Biochemist: The target is the long form of the type VI secretion protein TssL from Rhizobium ruizarguesonis: PPPPQQVKTPSRPDNLLAFLQPEVEKKLVTLSDSNGRLLVRISNSGLFATGSAEVSQKFHDLLQRIGGALAAENFRAVVVGYTDNVPIRTVQFPSNWHLSEARAKAVGEILSSFTGPGAILTEGRADTDPITANDTPEGREMNRRTEILVLTDPSERLNDAGLTTPRQAEMPDEPTVPAAGGGSR

The starting minibinder has 63 residues: MPDLDKLTDLELFMMVAGLIKQLPEEVRAPHRSILFREAADNPELLKEMIEAYSVEVEQARRQ

A model of the two together, with the target as the first chain:
């Protein structure tokens, strides 16, 4: 029989990577893995109708699978919503910030129904951090995405490398200092 | 024990995951590996795991 391959301590994401391979093969998600983080990227065009924060049924099932896997591994995650650079202004969503935040929250609610509160943070980032130029329709489509950043290293905090802190992500933002006085209750 | 034949694959998966969390911590990793890599889309294996782990969890509680 083959020997035990190795201690796979840095391989904790391997289970989740293997688990999501059917979705990668169907082009429903893309995955990347580095330094104790697994990034799951989903195009918004399949996940939401235009201008909507309601998750489509097809992706609802996918998100439930992801949530179950996160819970099974005790992983934490940050859900970040992104738009392209085309402004939206509707009564329901006065800005791309409002739309992206609502979308991130919708995804996060599905995940946290499995993981429980505190394991999932959500943030809308509007058209910041584009992954490619916004000057073509294809580039805008790539930028219209939702990312689930899975933290597989138990020592890593949710607010690392520029992400929001768990506390501030749950409170209204202030331009300079989070509402620490009001948020410390 | 609920009727396992009436549960969805995800419901079975979550039952196994919950049972693994009740095993001694030092043995959880290989069982999670089997769950994710081999059993996730195999409801018959998931049912076998539920039955086996339920026995293990019950025996551990007697300690």

Where do they meet?

Structural biologist: Mostly on the target's helices. Binder helix 1 lays Leu10, Phe13, Met14 and Ala17 across a patch including target Phe19, Gly68, Ala72 and Phe114, and helix 2 adds Phe36. Binder Lys21, Arg32, Arg37 and Asp41 supply polar contacts. All structures and binding effects here are computed, with no experimental test.

Biochemist: What happens with Leu10→Met, Lys21→Asp and Arg32→Asn in the binder?

Structural biologist: The candidate ranks lower than its parent, the best design so far, and cannot be placed reliably. In the parent, Leu10 touches target Gln64 and Phe114, Lys21 hydrogen-bonds to target Asn74 and the Ala71 backbone, and Arg32 pairs with target Glu73. Losing those polar links may hurt, but no replacement is isolated.

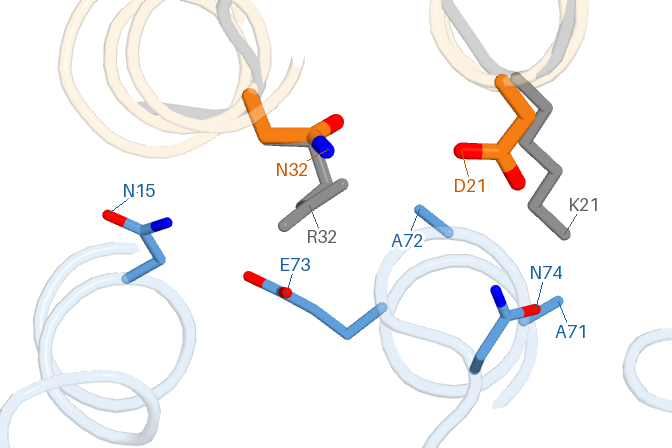
Lys21→Asp and Arg32→Asn overlaid on the parent's pose near target Ala71, Glu73 and Asn74, with old side chains gray, new ones orange and target residues blue. Here and below, any dashes link polar atoms that lie close in one sampled model; only those that persist from model to model count as bonds in the text.

Biochemist: And Met14→Val with Ala40→Glu?

Structural biologist: The pair is predicted to be deleterious, leaving the binding mode uncertain. The parent's Met14 covers target Gly68 and Phe114, while its loop residue Ala40 meets target Phe19. Valine may lack the reach, and glutamate would bring charge beside an aromatic ring.

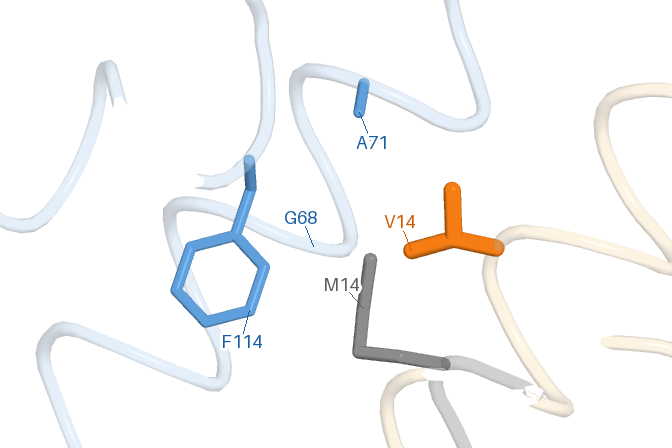
Met14→Val beside target Gly68, Ala71 and Phe114.

Biochemist: How about Leu10→Lys and Met14→Ile?

Structural biologist: The modelled interaction gets weaker, with no dependable placement. Both original residues touch target Phe114, so adding a charge and a shorter, branched side chain plausibly disrupts that hydrophobic cluster.

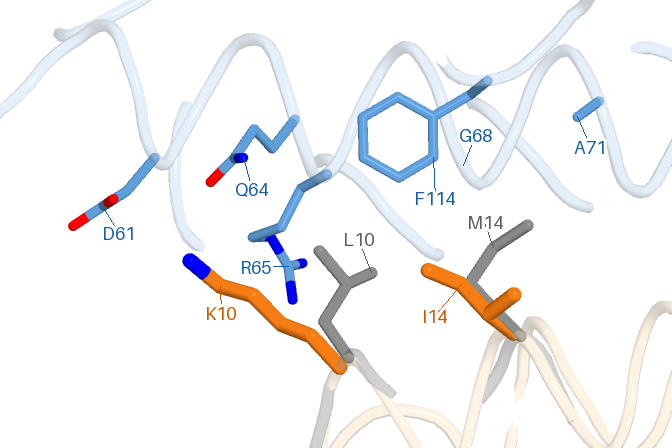
Leu10→Lys and Met14→Ile overlaid on the parent's pose near target Gln64, Gly68 and Phe114.

Biochemist: What about Phe13→His, Met14→Thr and Ala40→Gln?

Structural biologist: This candidate ranks lower, and its contacts are unresolved. Binder Phe13 normally lies against target Phe19 and Ala72. Each replacement adds polarity over a largely nonpolar surface, which probably offers little compensation for shedding water.

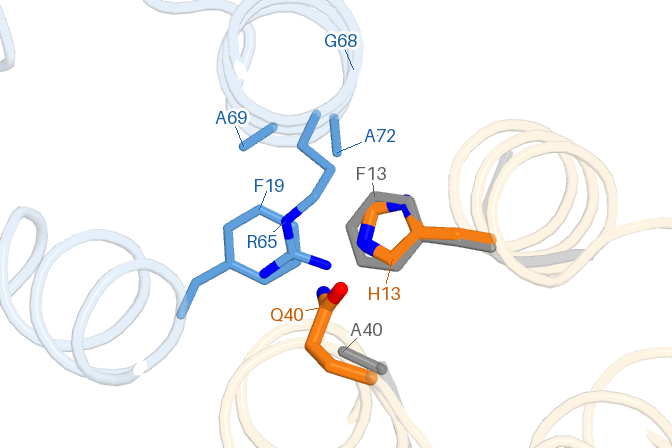
Phe13→His and Ala40→Gln overlaid on the parent's pose near target Phe19 and Ala72.

Biochemist: And Met14→Trp alone?

Structural biologist: It is predicted to be deleterious, and no convincing complex emerges. Flexible methionine may fit over target Gly68 where a bulky indole cannot. The valine, isoleucine and threonine candidates are consistent with a shape requirement, although they carry other replacements.

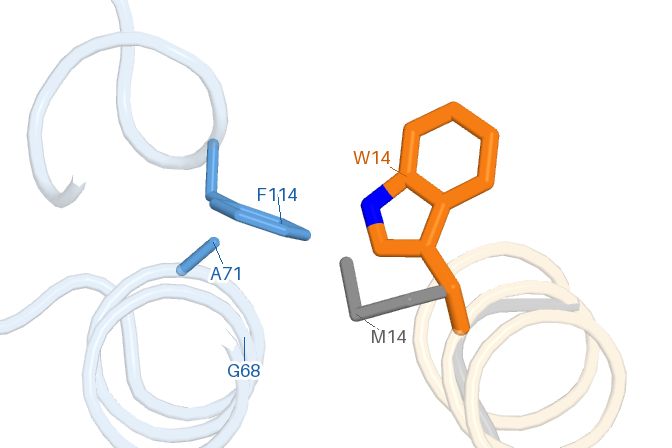
Met14→Trp overlaid on the parent's pose near target Gly68, Ala71 and Phe114.

Biochemist: What does His31→Tyr do in helix 2?

Structural biologist: The modelled interaction gets stronger, and this becomes the parent. Histidine has no persistent partner, whereas tyrosine rests against target Pro3, which binder Pro30 now touches too. Aromatic rings stack well against proline, a likely source of the gain.

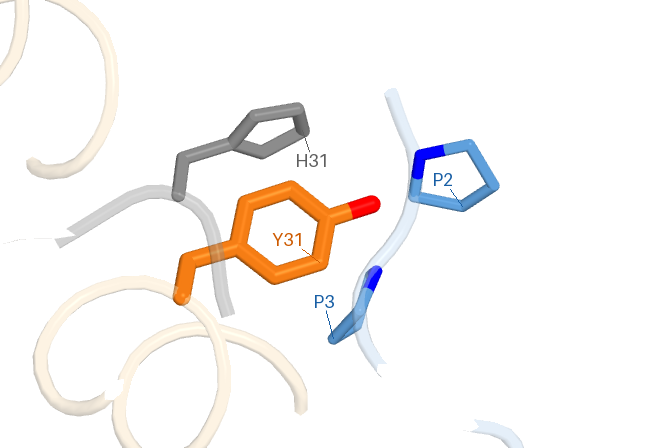
His31→Tyr beside target Pro2 and Pro3.

Biochemist: How do Leu10→Ile, Pro30→Gly and Arg37→Phe fare?

Structural biologist: Together they rank lower. Ile10 keeps leucine's partners, but Gly30 loses target Pro3. Phe37 lies against target Asn15 and Ala18 without arginine's hydrogen bonds to Asn15 and the Asp14 backbone. That polar loss may outweigh binder Phe13's new contact with target Gly68.

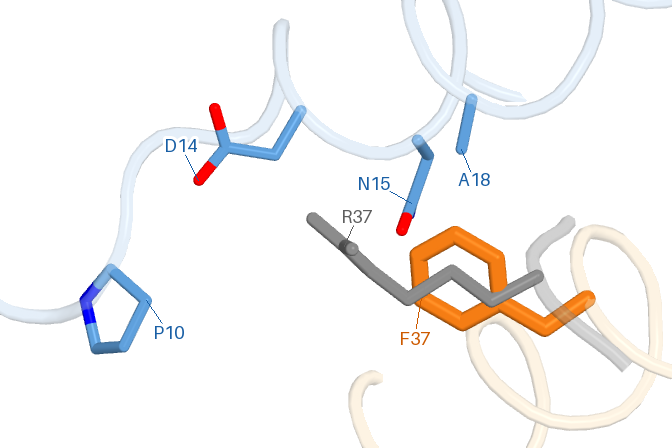
Arg37→Phe beside target Asp14, Asn15 and Ala18.

Biochemist: And Ile34→Tyr, Arg37→Gln and Asp41→Asn?

Structural biologist: The set is predicted to be beneficial and is carried forward. Tyr34 retains isoleucine's contacts with target Pro3 and Pro4. Gln37 keeps the hydrogen bond to target Asn15, though not the Asp14 or Ala18 contacts. Asn41 hydrogen-bonds to target Arg65 instead of forming a salt bridge, and binder Pro30 leaves target Pro3. A broader ring against the prolines might help, but the contributions cannot be separated.

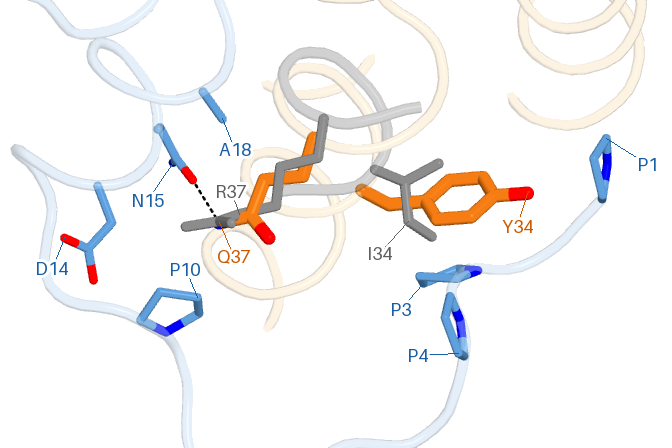
Arg37→Gln and Ile34→Tyr with target Pro3, Pro4 and Asn15.

Biochemist: What comes of Lys21→Asp, Phe36→Leu and Ala52→Glu?

Structural biologist: The modelled interaction gets far weaker, without a trustworthy arrangement. The parent's Phe36 spans target Asn15, Phe19, Ala69, Ala72 and Glu73, a hollow leucine may underfill. Aspartate cannot reproduce Lys21's hydrogen-bond donation to the target backbone. Binder Ala52, in helix 3, only grazes target Pro1.

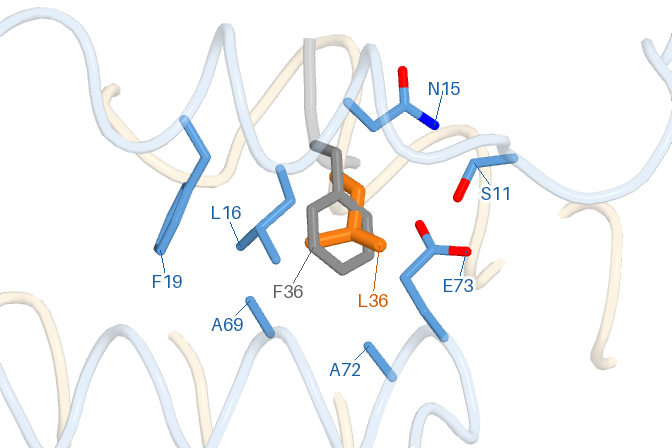
Phe36→Leu among target Asn15, Phe19, Ala69 and Ala72.

Biochemist: And Ala52→Glu by itself?

Structural biologist: It is predicted to be neutral, so the parent stays. The marginal contact with target Pro1 disappears at no apparent cost, pointing to Lys21→Asp, Phe36→Leu or both for the preceding drop.

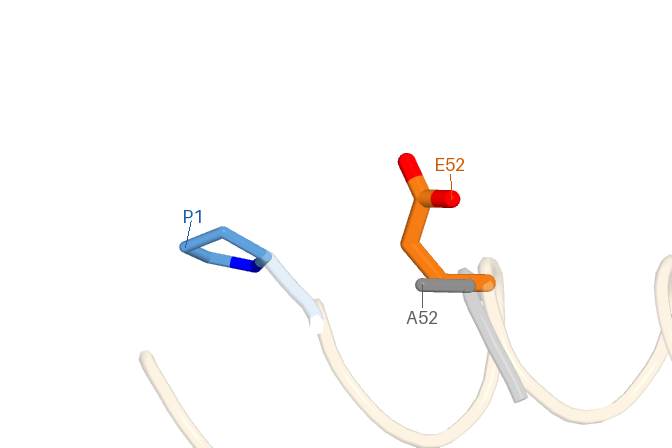
Ala52→Glu near target Pro1.

Biochemist: How about Leu10→Met, Gln37→Leu and Leu45→Glu?

Structural biologist: That candidate ranks far lower. Met10 keeps target Gln64 and Phe114 but loses Arg65. Leu37 touches target Ala18 and gives up the Asn15 hydrogen bond, although binder Ser33 gains one there. Glu45 still meets target Pro1, but sets a charged side chain against its nonpolar ring. Any of these could contribute.

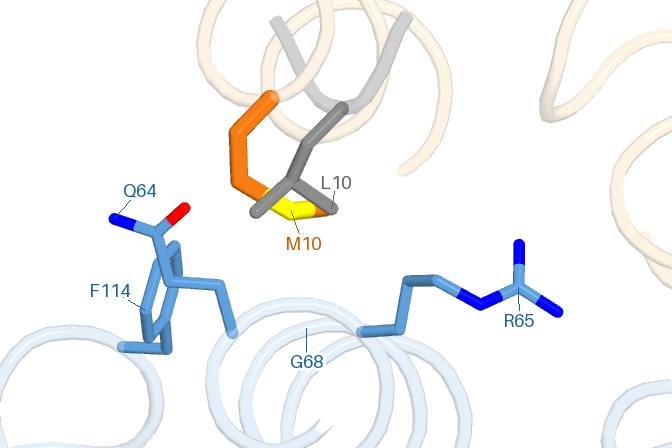
Leu10→Met beside target Gln64, Arg65 and Phe114.

Biochemist: What does Met49→Ile do?

Structural biologist: It is predicted to be strongly deleterious. Methionine reaches from helix 3 to target Pro1, while isoleucine makes no lasting contact. Reach probably matters, though that loss alone hardly explains so large an effect.

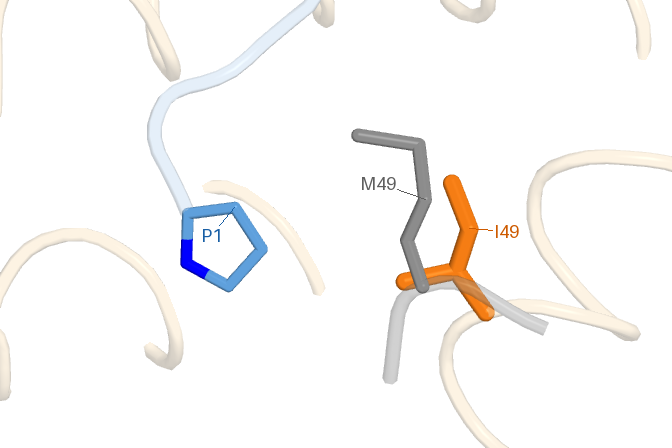
Met49→Ile near target Pro1.

Biochemist: And Phe13→Ile, Tyr31→Phe and Ala52→Thr?

Structural biologist: The modelled interaction gets much weaker. Ile13 holds target Phe19 but loses Ala72, and binder Lys21 loses its contacts with target Ala71 and Ala72. The ring at binder position 31 shifts from target Pro3 to Pro4, while Thr52 settles against target Pro1. Loosening around Ala72 is a plausible cause.

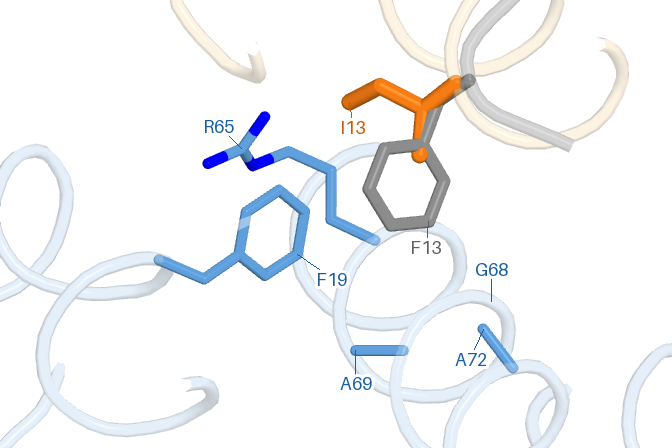
Phe13→Ile beside target Phe19 and Ala72.

Biochemist: What about Pro30→Gly, Arg32→Lys and Ser54→Ala?

Structural biologist: This candidate ranks higher and becomes the parent. Lys32 keeps the salt bridge to target Glu73 without arginine's close approach to target Arg12, perhaps easing repulsion. Binder position 30 exchanges contact with target Thr9 for a brush with Val7, position 54 still has no steady partner, and binder Lys21 slips off target Ala72. The credit remains unassigned.

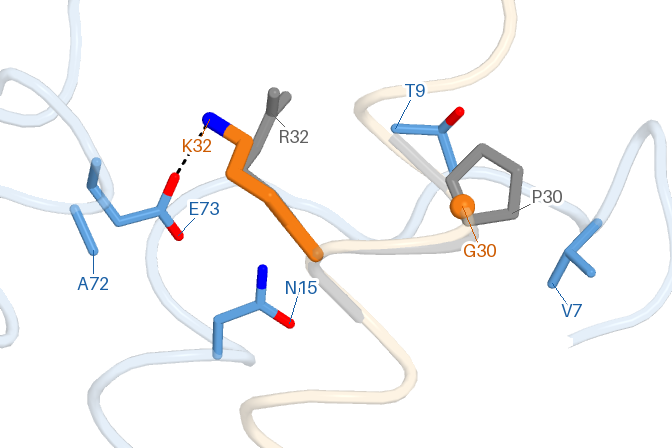
Arg32→Lys and Pro30→Gly with target Val7, Thr9 and Glu73.

Biochemist: How do Ala29→Phe, Phe36→Met and Glu56→Lys fare?

Structural biologist: They rank far lower, with no reliable docking geometry. Of these positions, only Phe36 steadily touches the target in the parent. Losing its ring is the leading suspect, as with leucine, though neither candidate isolates it.

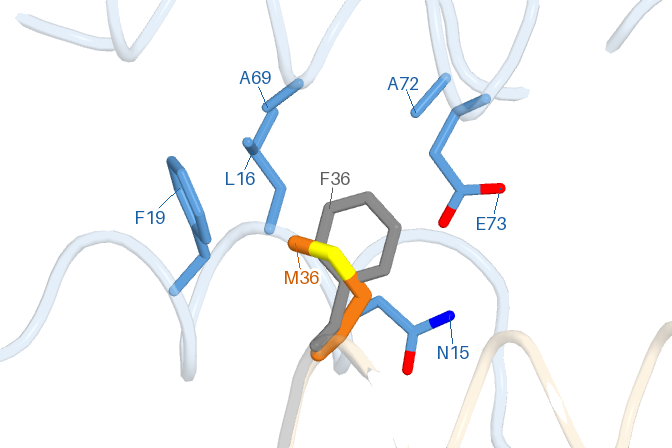
Phe36→Met overlaid on the parent's pose near target Phe19, Ala69 and Ala72.

Biochemist: And Lys32→Met with Ala40→Gly?

Structural biologist: The modelled interaction gets stronger, and both are kept. Met32 trades the salt bridge with target Glu73 for nonpolar contact with Ala72, while Gly40 only skims target Phe19 and Arg65. Binder Lys21 regains target Ala72 and Asn74, and binder Phe36 reaches target Leu16. This suggests snugger seating, which either replacement could allow.

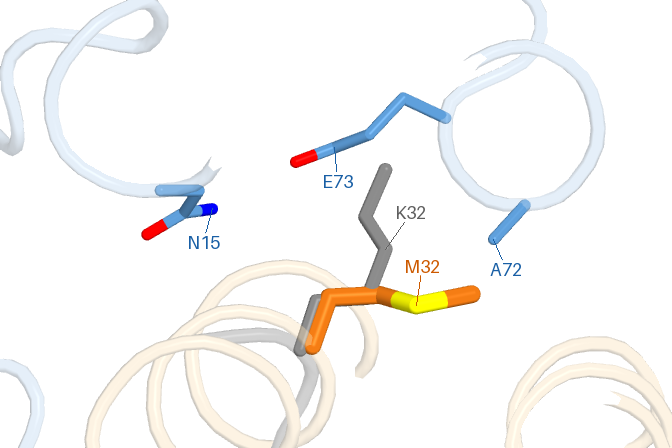
Lys32→Met beside target Asn15, Ala72 and Glu73.

Biochemist: Which design is best overall?

Structural biologist: That last candidate, which ranks far higher than the start and has a confidently predicted interface. It carries Pro30→Gly, His31→Tyr, Arg32→Met, Ile34→Tyr, Arg37→Gln, Ala40→Gly, Asp41→Asn and Ser54→Ala: MPDLDKLTDLELFMMVAGLIKQLPEEVRAGYMSYLFQEAGNNPELLKEMIEAYAVEVEQARRQ

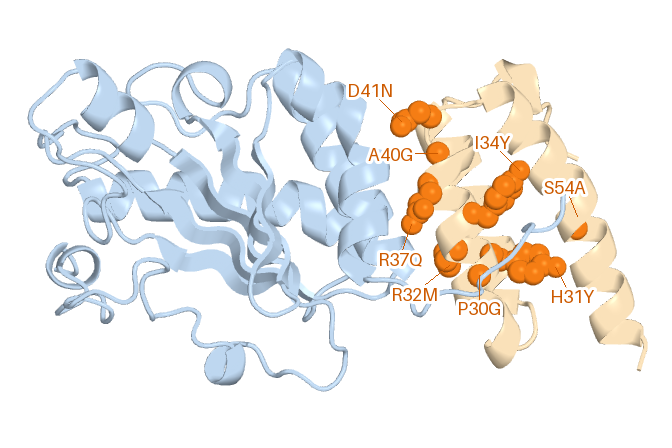
The final complex, with the target pale blue, the binder pale orange and side chains differing from the start as orange spheres.

Biochemist: So what does this target want from a binder?

Structural biologist: The predictions favor a hydrophobic core of binder Leu10, Phe13, Met14, Ala17 and Phe36 over target Phe19, Gly68, Ala72 and Phe114, with aromatic rings at 13 and 36 and a flexible chain at 14. Around it, they favor hydrogen-bond donors: Lys21 for the target's Asn74 and nearby backbone, Gln37 for its Asn15 and Asn41 for its Arg65. Binder Met32, alongside Gly40, is preferred to a salt bridge. The target's N-terminal prolines suit binder Tyr31 and Tyr34, plus nonpolar Leu45 and Met49.

They disfavor tryptophan at binder position 14 and isoleucine at 49. Less certainly, because the evidence comes from combined replacements, they also disfavor polar or β-branched residues in the core, aliphatic substitutes for Phe36, acids at 21, 40 or 45, and hydrophobic residues at 37.